# Replacements in a nanobody against a CENP-V/GFA domain-containing protein

A tryptophan set in a loop of mostly small and acidic residues is the most distinctive feature of this site on the target, a CENP-V/GFA domain-containing protein.

Target sequence: MAIKGSCHCKATMFEVSEAPQTVTQCTCSFCSKRGSLWAYYTPSQFKLVTPLKNVSFYQWGSKTVKHGFCATCGCGTFTETPDWSTGEPDFDNPKISVNARLFDDFDLDKVEVVVIDGKNLW

Starting nanobody sequence: QGQLVESGGGLVQPGGSLRLSCADAGSSFRYFILGWYRQAPGKERELVARINPRGSTEYADFVKGRFTISRDNAKSTLYLQMNSLKPEDTAMYYCAKELFDHPIPPYEYWGQGTRVTVSA

Folding the sequences together gives this model.
Amino acid sequence: MAIKGSCHCKATMFEVSEAPQTVTQCTCSFCSKRGSLWAYYTPSQFKLVTPLKNVSFYQWGSKTVKHGFCATCGCGTFTETPDWSTGEPDFDNPKISVNARLFDDFDLDKVEVVVIDGKNLW
Amino acid sequence: QGQLVESGGGLVQPGGSLRLSCADAGSSFRYFILGWYRQAPGKERELVARINPRGSTEYADFVKGRFTISRDNAKSTLYLQMNSLKPEDTAMYYCAKELFDHPIPPYEYWGQGTRVTVSA
Repeated sequence: MAIKGSCHCKATMFEVSEAPQTVTQCTCSFCSKRGSLWAYYTPSQFKLVTPLKNVSFYQWGSKTVKHGFCATCGCGTFTETPDWSTGEPDFDNPKISVNARLFDDFDLDKVEVVVIDGKNLW
Repeated sequence: QGQLVESGGGLVQPGGSLRLSCADAGSSFRYFILGWYRQAPGKERELVARINPRGSTEYADFVKGRFTISRDNAKSTLYLQMNSLKPEDTAMYYCAKELFDHPIPPYEYWGQGTRVTVSA
């Protein structure tokens, strides 16, 4: 079942092919300030509906992750992370993490939250 | 999964020194959080020291001041300089590399271990 997501101003809109089973809360210094709840997708499961130029990107730390946010209203949108499953980064087939707070008509209160202790990992 | 190979273990007398090495065959060494862990007979595996990609270090309380963790990203090698060794440091020592490429859950990769024995 496809799920739609949008930022507050609607300049950034996207679709994912299925509802998440869980969402992830990371406690690192960046995520604790942003407040995002992450759902993970492959590139084939994710479609940016609006122009990419409406999204700005921020990088920190290793700078292998691009943290997207709407250039107009500032909502955290999605990230691109290289696929590390082989022990080497595959930037051609990234993992996509979306901020599930942006899902339209979706009840986040009914989804299990998994905590990653990013504060102590970074 | 990248391969980690430890070396430098052996038998030393109390008060002696050893330098452990851990070589990573992969090309992405610089991105990993790296650590040394140890497991003595009959005990749980425990953290000894950890070093992040930028060189910031963390030490277990029992080893502070005696051991120094370091990394050489050009050689893809992790080190543990162990000084003032005690019999209670006797254990199998493992290197591990962990990728936490936020917000993705971390990947962990482990070596096979090198034995350190501290006794007369």

Numbering is sequential along each chain and follows no antibody scheme. All structures and binding effects were computed rather than measured, and may be mistaken. Each candidate was compared with its parent, the best design up to that point.

## I104Y

I104Y put a large aromatic side chain into the binder's CDR3, where contacts were unknown because the starting design had no reliable pose. The binder with I104Y was predicted to match the parent. Its placement remained uncertain, and the replacement was dropped.

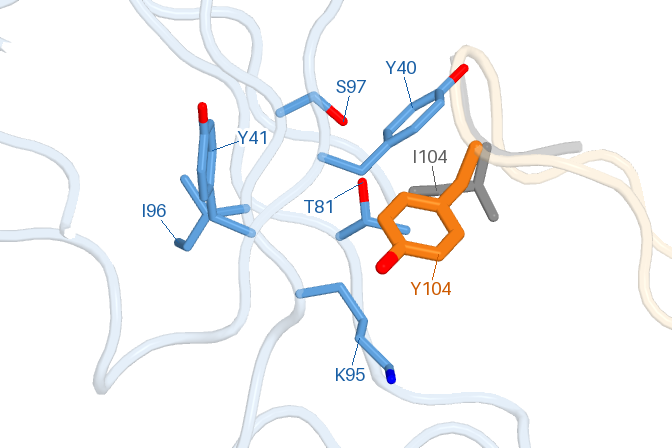
I104Y near target Y40, T81 and K95, with the old side chain gray, the new one orange and target residues blue. In every panel, a dashed line is a polar contact in that particular model; a bond that most other predictions lack is treated as absent in the text.

## H102P+I104V

This candidate stiffened CDR3 with a proline and shortened a nearby isoleucine, neither position having known contacts. Once H102P+I104V was introduced, modelled binding became neither tighter nor weaker. No dependable pose emerged, and the parent stayed.

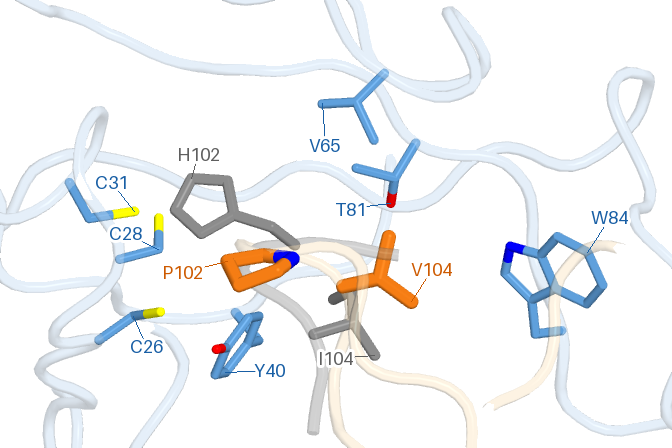
H102P+I104V near target C26, C31, Y40 and W84.

## P105S+Y109L

P105S+Y109L removed a proline and an aromatic ring from the still unplaced CDR3. This variant was a weaker predicted binder than the parent. Without a trustworthy pose, the loss could not be traced to either replacement.

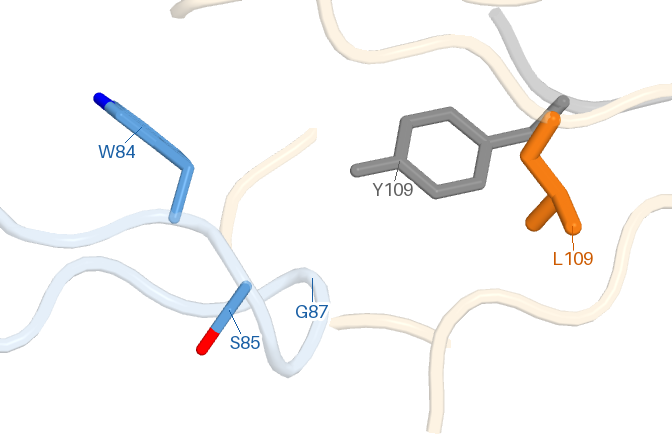
Y109L near target W84, S85 and G87.

## F100Y+Y109F

These replacements added a hydroxyl to one CDR3 ring and removed it from another, both without established contacts. Introducing F100Y+Y109F increased predicted affinity, and the candidate became the parent.

A defined pose appeared, with binder Y100 against target I116, L121 and W122, and binder F109 on target S85, T86 and G87. A phenyl ring plausibly suited the flat surface of these small loop residues, although this candidate alone could not separate the two effects.

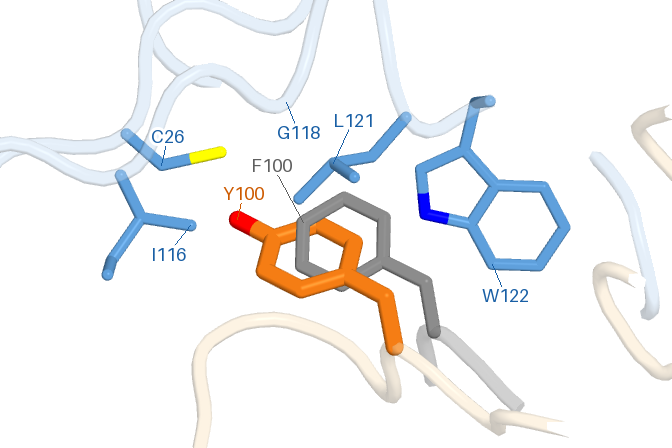
F100Y near target I116, L121 and W122.

## F109I

F109I substituted a branched aliphatic chain for the ring lying on target S85, T86 and G87. It was computed to be strongly unfavorable for binding. The binder could no longer be placed reliably, suggesting that hydrophobicity alone was insufficient here.

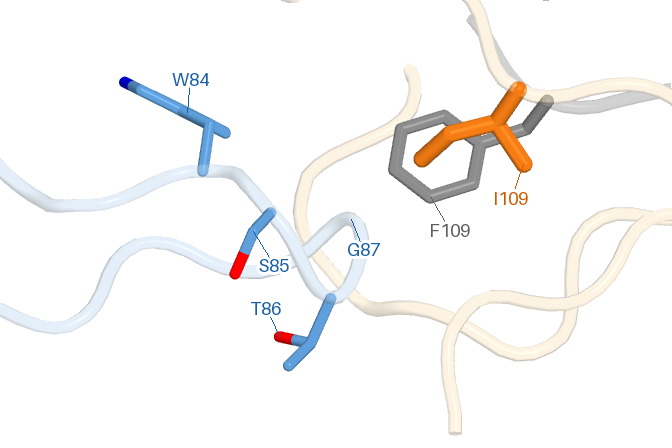
F109I beside target W84, S85, T86 and G87.

## S27A+S28E

Both replaced CDR1 serines had hydrogen-bonded to target E88, and S28 also touched target W84. The binder with S27A+S28E underperformed the parent in the prediction, and its pose was uncertain. Alanine lacks a hydroxyl and glutamate could repel E88, so either might have been responsible.

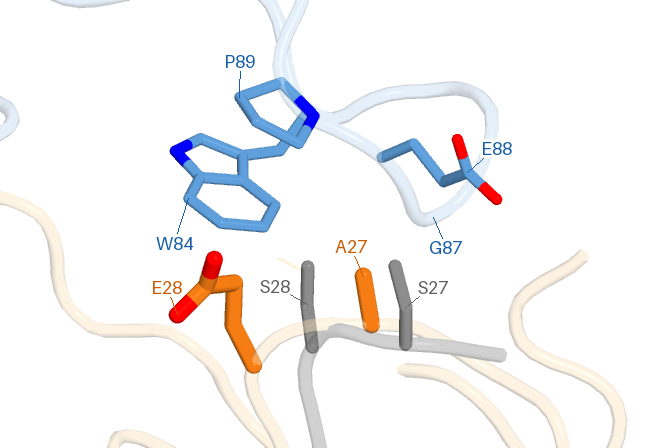
S27A+S28E near target W84 and E88.

## F109V

F109V placed a small branched side chain where the binder's ring had covered target S85 through G87. With it, the nanobody became a weaker predicted binder and had no settled pose. Like isoleucine, valine probably could not reproduce the broad contact of a flat ring.

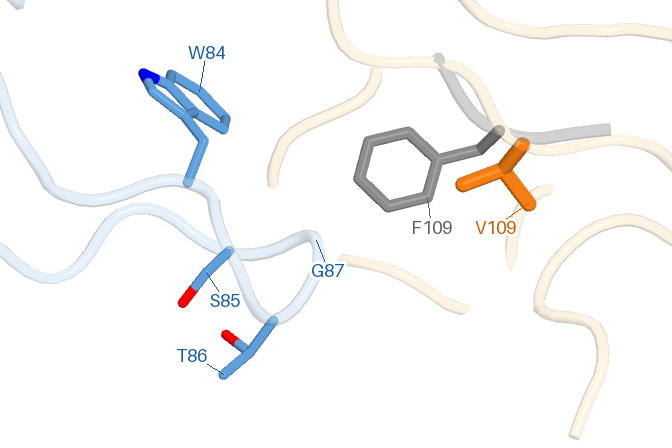
F109V beside target S85, T86 and G87.

## Y31F+Y100F

This pair removed hydroxyls from CDR1 Y31, which touched target S62 and W84, and CDR3 Y100, which touched target I116, L121 and W122. The variant was modelled as an equally effective binder and was not retained.

Binder F31 kept its partners, while F100 kept only W122. Binder D101 moved from target T81 to V65, and binder I104 left target Y40. Neither hydroxyl appeared essential.

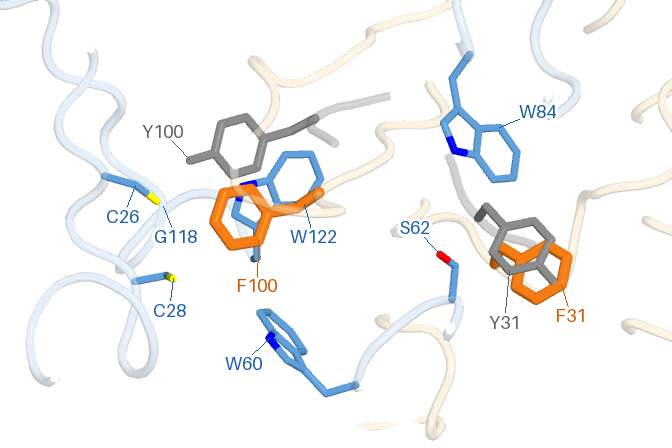
Y31F+Y100F near target S62, W84 and W122.

## Y100F

Y100F alone restored the starting residue at the position facing target I116, L121 and W122. Introducing it left predicted affinity about unchanged, and the parent kept Y100.

F100 touched only L121. Binder D101 lost target T81 and W84, while binder I104 gained T81. Because this candidate differed from the start only by Y109F, that replacement probably accounted for the earlier gain.

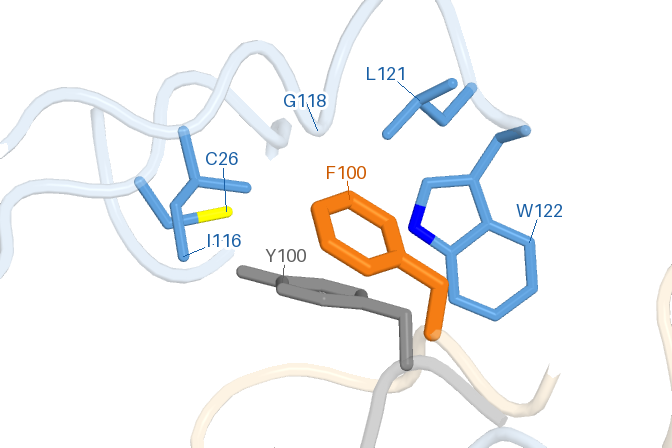
Y100F near target I116, L121 and W122.

## I104V

I104V trimmed the CDR3 side chain resting on target Y40. It was neutral for computed binding and was set aside. Valine still reached Y40, which may explain the tolerance, although binder Y100 lost target I116.

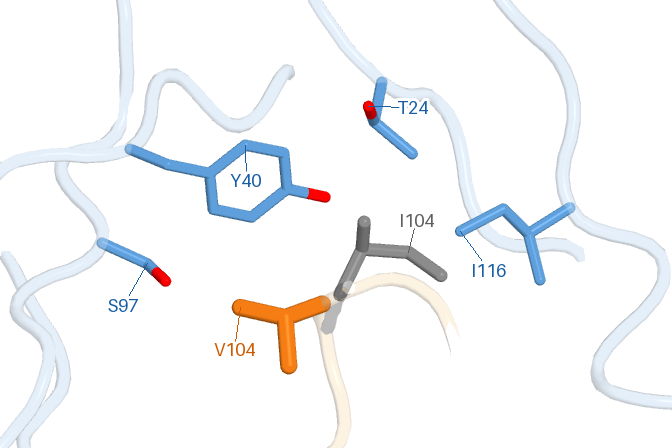
I104V near target T24, Y40 and S97.

## Y107E

Glutamate replaced CDR3 Y107, which lay against target W84 and S85 and hydrogen-bonded to target K95 and the W84 backbone. The binder with Y107E was expected to match the parent, which was kept.

E107 formed a salt bridge with K95, perhaps offsetting the lost ring contacts. Elsewhere, binder R54 bonded to the target W122 backbone and binder I104 reached target T81, while binder P103 left target S97.

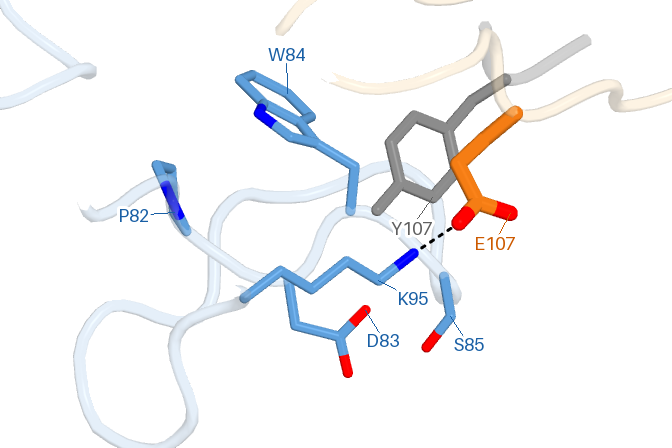
Y107E near target W84, S85 and K95.

## L99Y

L99Y enlarged a CDR3 residue that leaned on target W84. Once it was introduced, predicted binding was neither tighter nor weaker, and leucine stayed.

Y99 kept the contact and added a hydrogen bond to W84. However, binder D101 lost its own bond to W84 and its contact with target T81, and binder Y100 lost target I116. These changes may have cancelled.

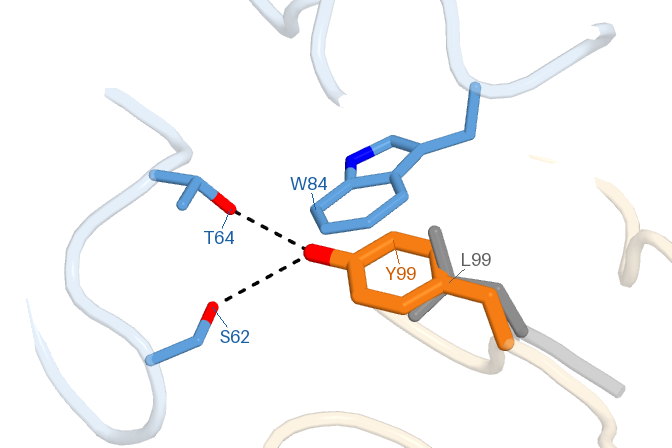
L99Y near target S62, T64 and W84.

## I104L

I104L moved the branch point of the binder side chain touching target Y40. The variant was computed to bind as effectively as the parent and was not adopted. L104 reached target T81 and K95 as well as Y40, while binder I33 lost target L121. The position seemed indifferent to the exact aliphatic shape.

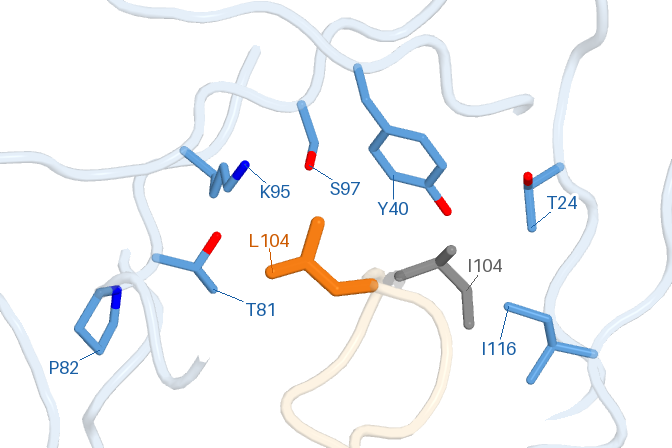
I104L near target Y40, T81 and K95.

## F32Q+Y107D

Polar residues replaced two binder aromatics: CDR1 F32, on target W84 and G87, and CDR3 Y107, on target W84, S85 and K95. Introducing F32Q+Y107D decreased predicted affinity and left the pose unresolved. The earlier tolerance of E107 hinted that losing F32 was costly, but the shorter aspartate might also have failed to reach K95.

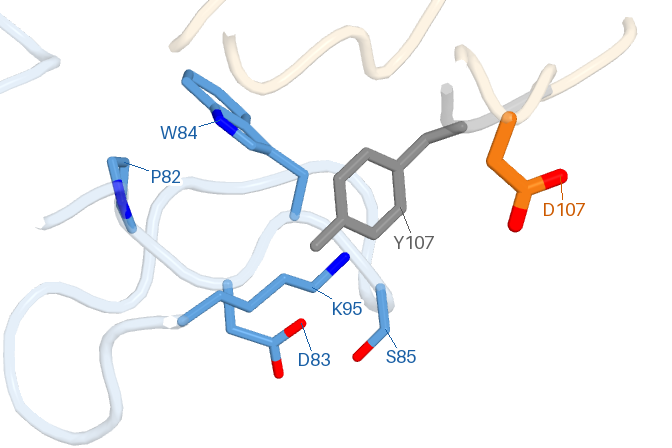
Y107D near target W84, S85 and K95.

## H102P

H102P, now made alone, replaced a CDR3 histidine that contacted target C26, C28, F30 and C31. It was favorable for modelled binding and was carried forward.

P102 sat against target C26, W38 and I116. Binder R54 and D101 gained contact with target W122, with R54 also bonding to its backbone, while D101 left target T81 and W84. Proline may have fitted this hydrophobic strand surface while restraining the loop. It had shown no benefit alongside I104V, possibly because that candidate lacked F109.

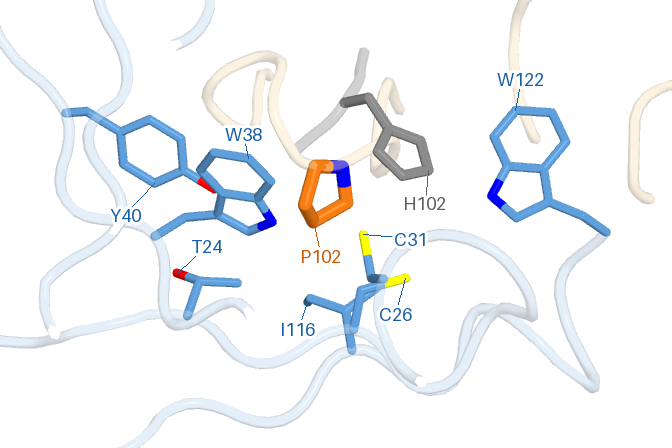
H102P near target C26, W38 and I116.

## D101H

D101H exchanged the CDR3 carboxylate now lying against target W122 for an imidazole ring. The binder with D101H was predicted to outbind the parent by a wide margin and took its place.

H101 still touched W122, and a largely neutral ring probably suited the indole better than a negative charge. Binder R54 gained target L121, binder P102 gained target T24, and binder Y107 bonded to the target W84 backbone. Binder Y31 lost W84, and the binder Y100 backbone lost its bond to W122.

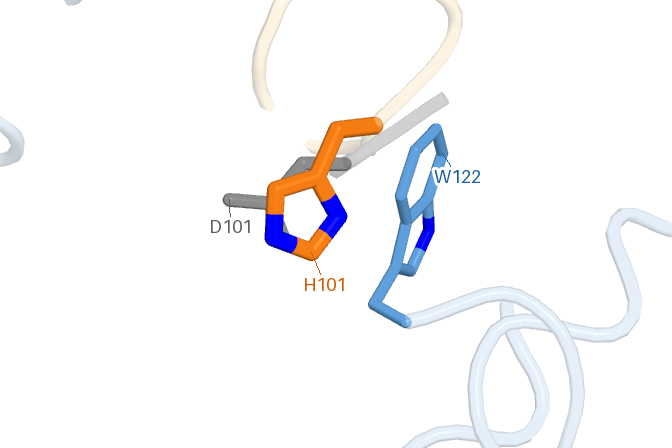
D101H beside target W122.

## L99I+F109D

This candidate reshaped binder L99, on target W84, and put an acid in place of binder F109, on target S85 through G87. With L99I+F109D, the nanobody became a far weaker predicted binder.

I99 still touched W84, but D109 made no lasting contact. In CDR2, N52 and R54 lost packing against target L121, and P53 against target W122. New contacts, including a bond from N52 to the L121 backbone, apparently did not compensate. Loss of the ring was the likelier cause, given F109I and F109V, though F109D was not tested alone.

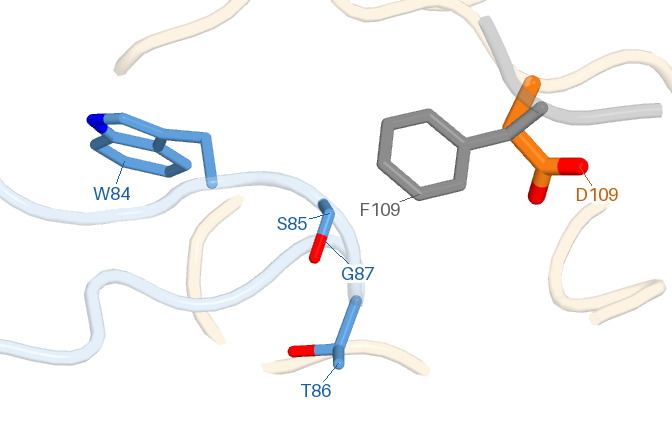
F109D beside target S85, T86 and G87.

## F100Y+D101H+H102P+Y109F

The best design was the D101H candidate, which also carried F100Y, H102P and Y109F. It was predicted to bind far better than the start, with moderate confidence in its interface.

Final sequence: QGQLVESGGGLVQPGGSLRLSCADAGSSFRYFILGWYRQAPGKERELVARINPRGSTEYADFVKGRFTISRDNAKSTLYLQMNSLKPEDTAMYYCAKELYHPPIPPYEFWGQGTRVTVSA

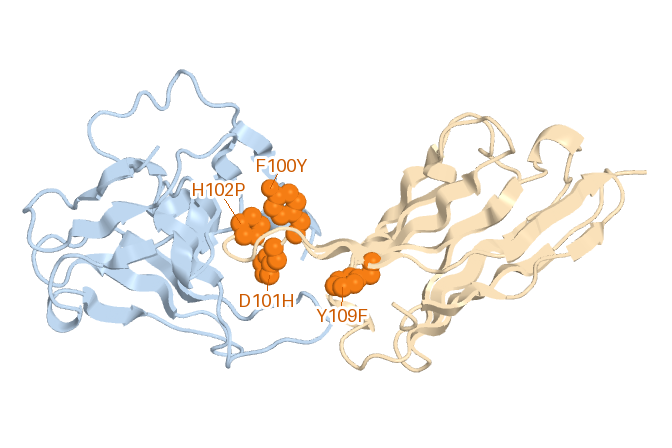
The final complex, with the target pale blue, the binder pale orange and side chains that differ from the start as orange spheres.

## What the predictions favored

Along the target's W84 loop, the predictions favored phenylalanine at binder position 109, over target S85 through G87. Binder F32, L99 and Y107 surrounded W84, and binder S27 and S28 bonded to target E88. On the target's strands, proline was preferred to histidine at binder position 102, against target C26, W38 and I116. Beside target W122, histidine was much preferred to aspartate at binder position 101, with CDR2 also holding the target's C-terminal residues.

Other binder positions were more permissive: 31 and 100 accepted tyrosine or phenylalanine, 99 leucine or tyrosine, 104 isoleucine, valine or leucine, and 107 tyrosine or glutamate. The predictions argued against S27A+S28E, against F32Q+Y107D and, most consistently, against an aliphatic or acidic side chain at position 109.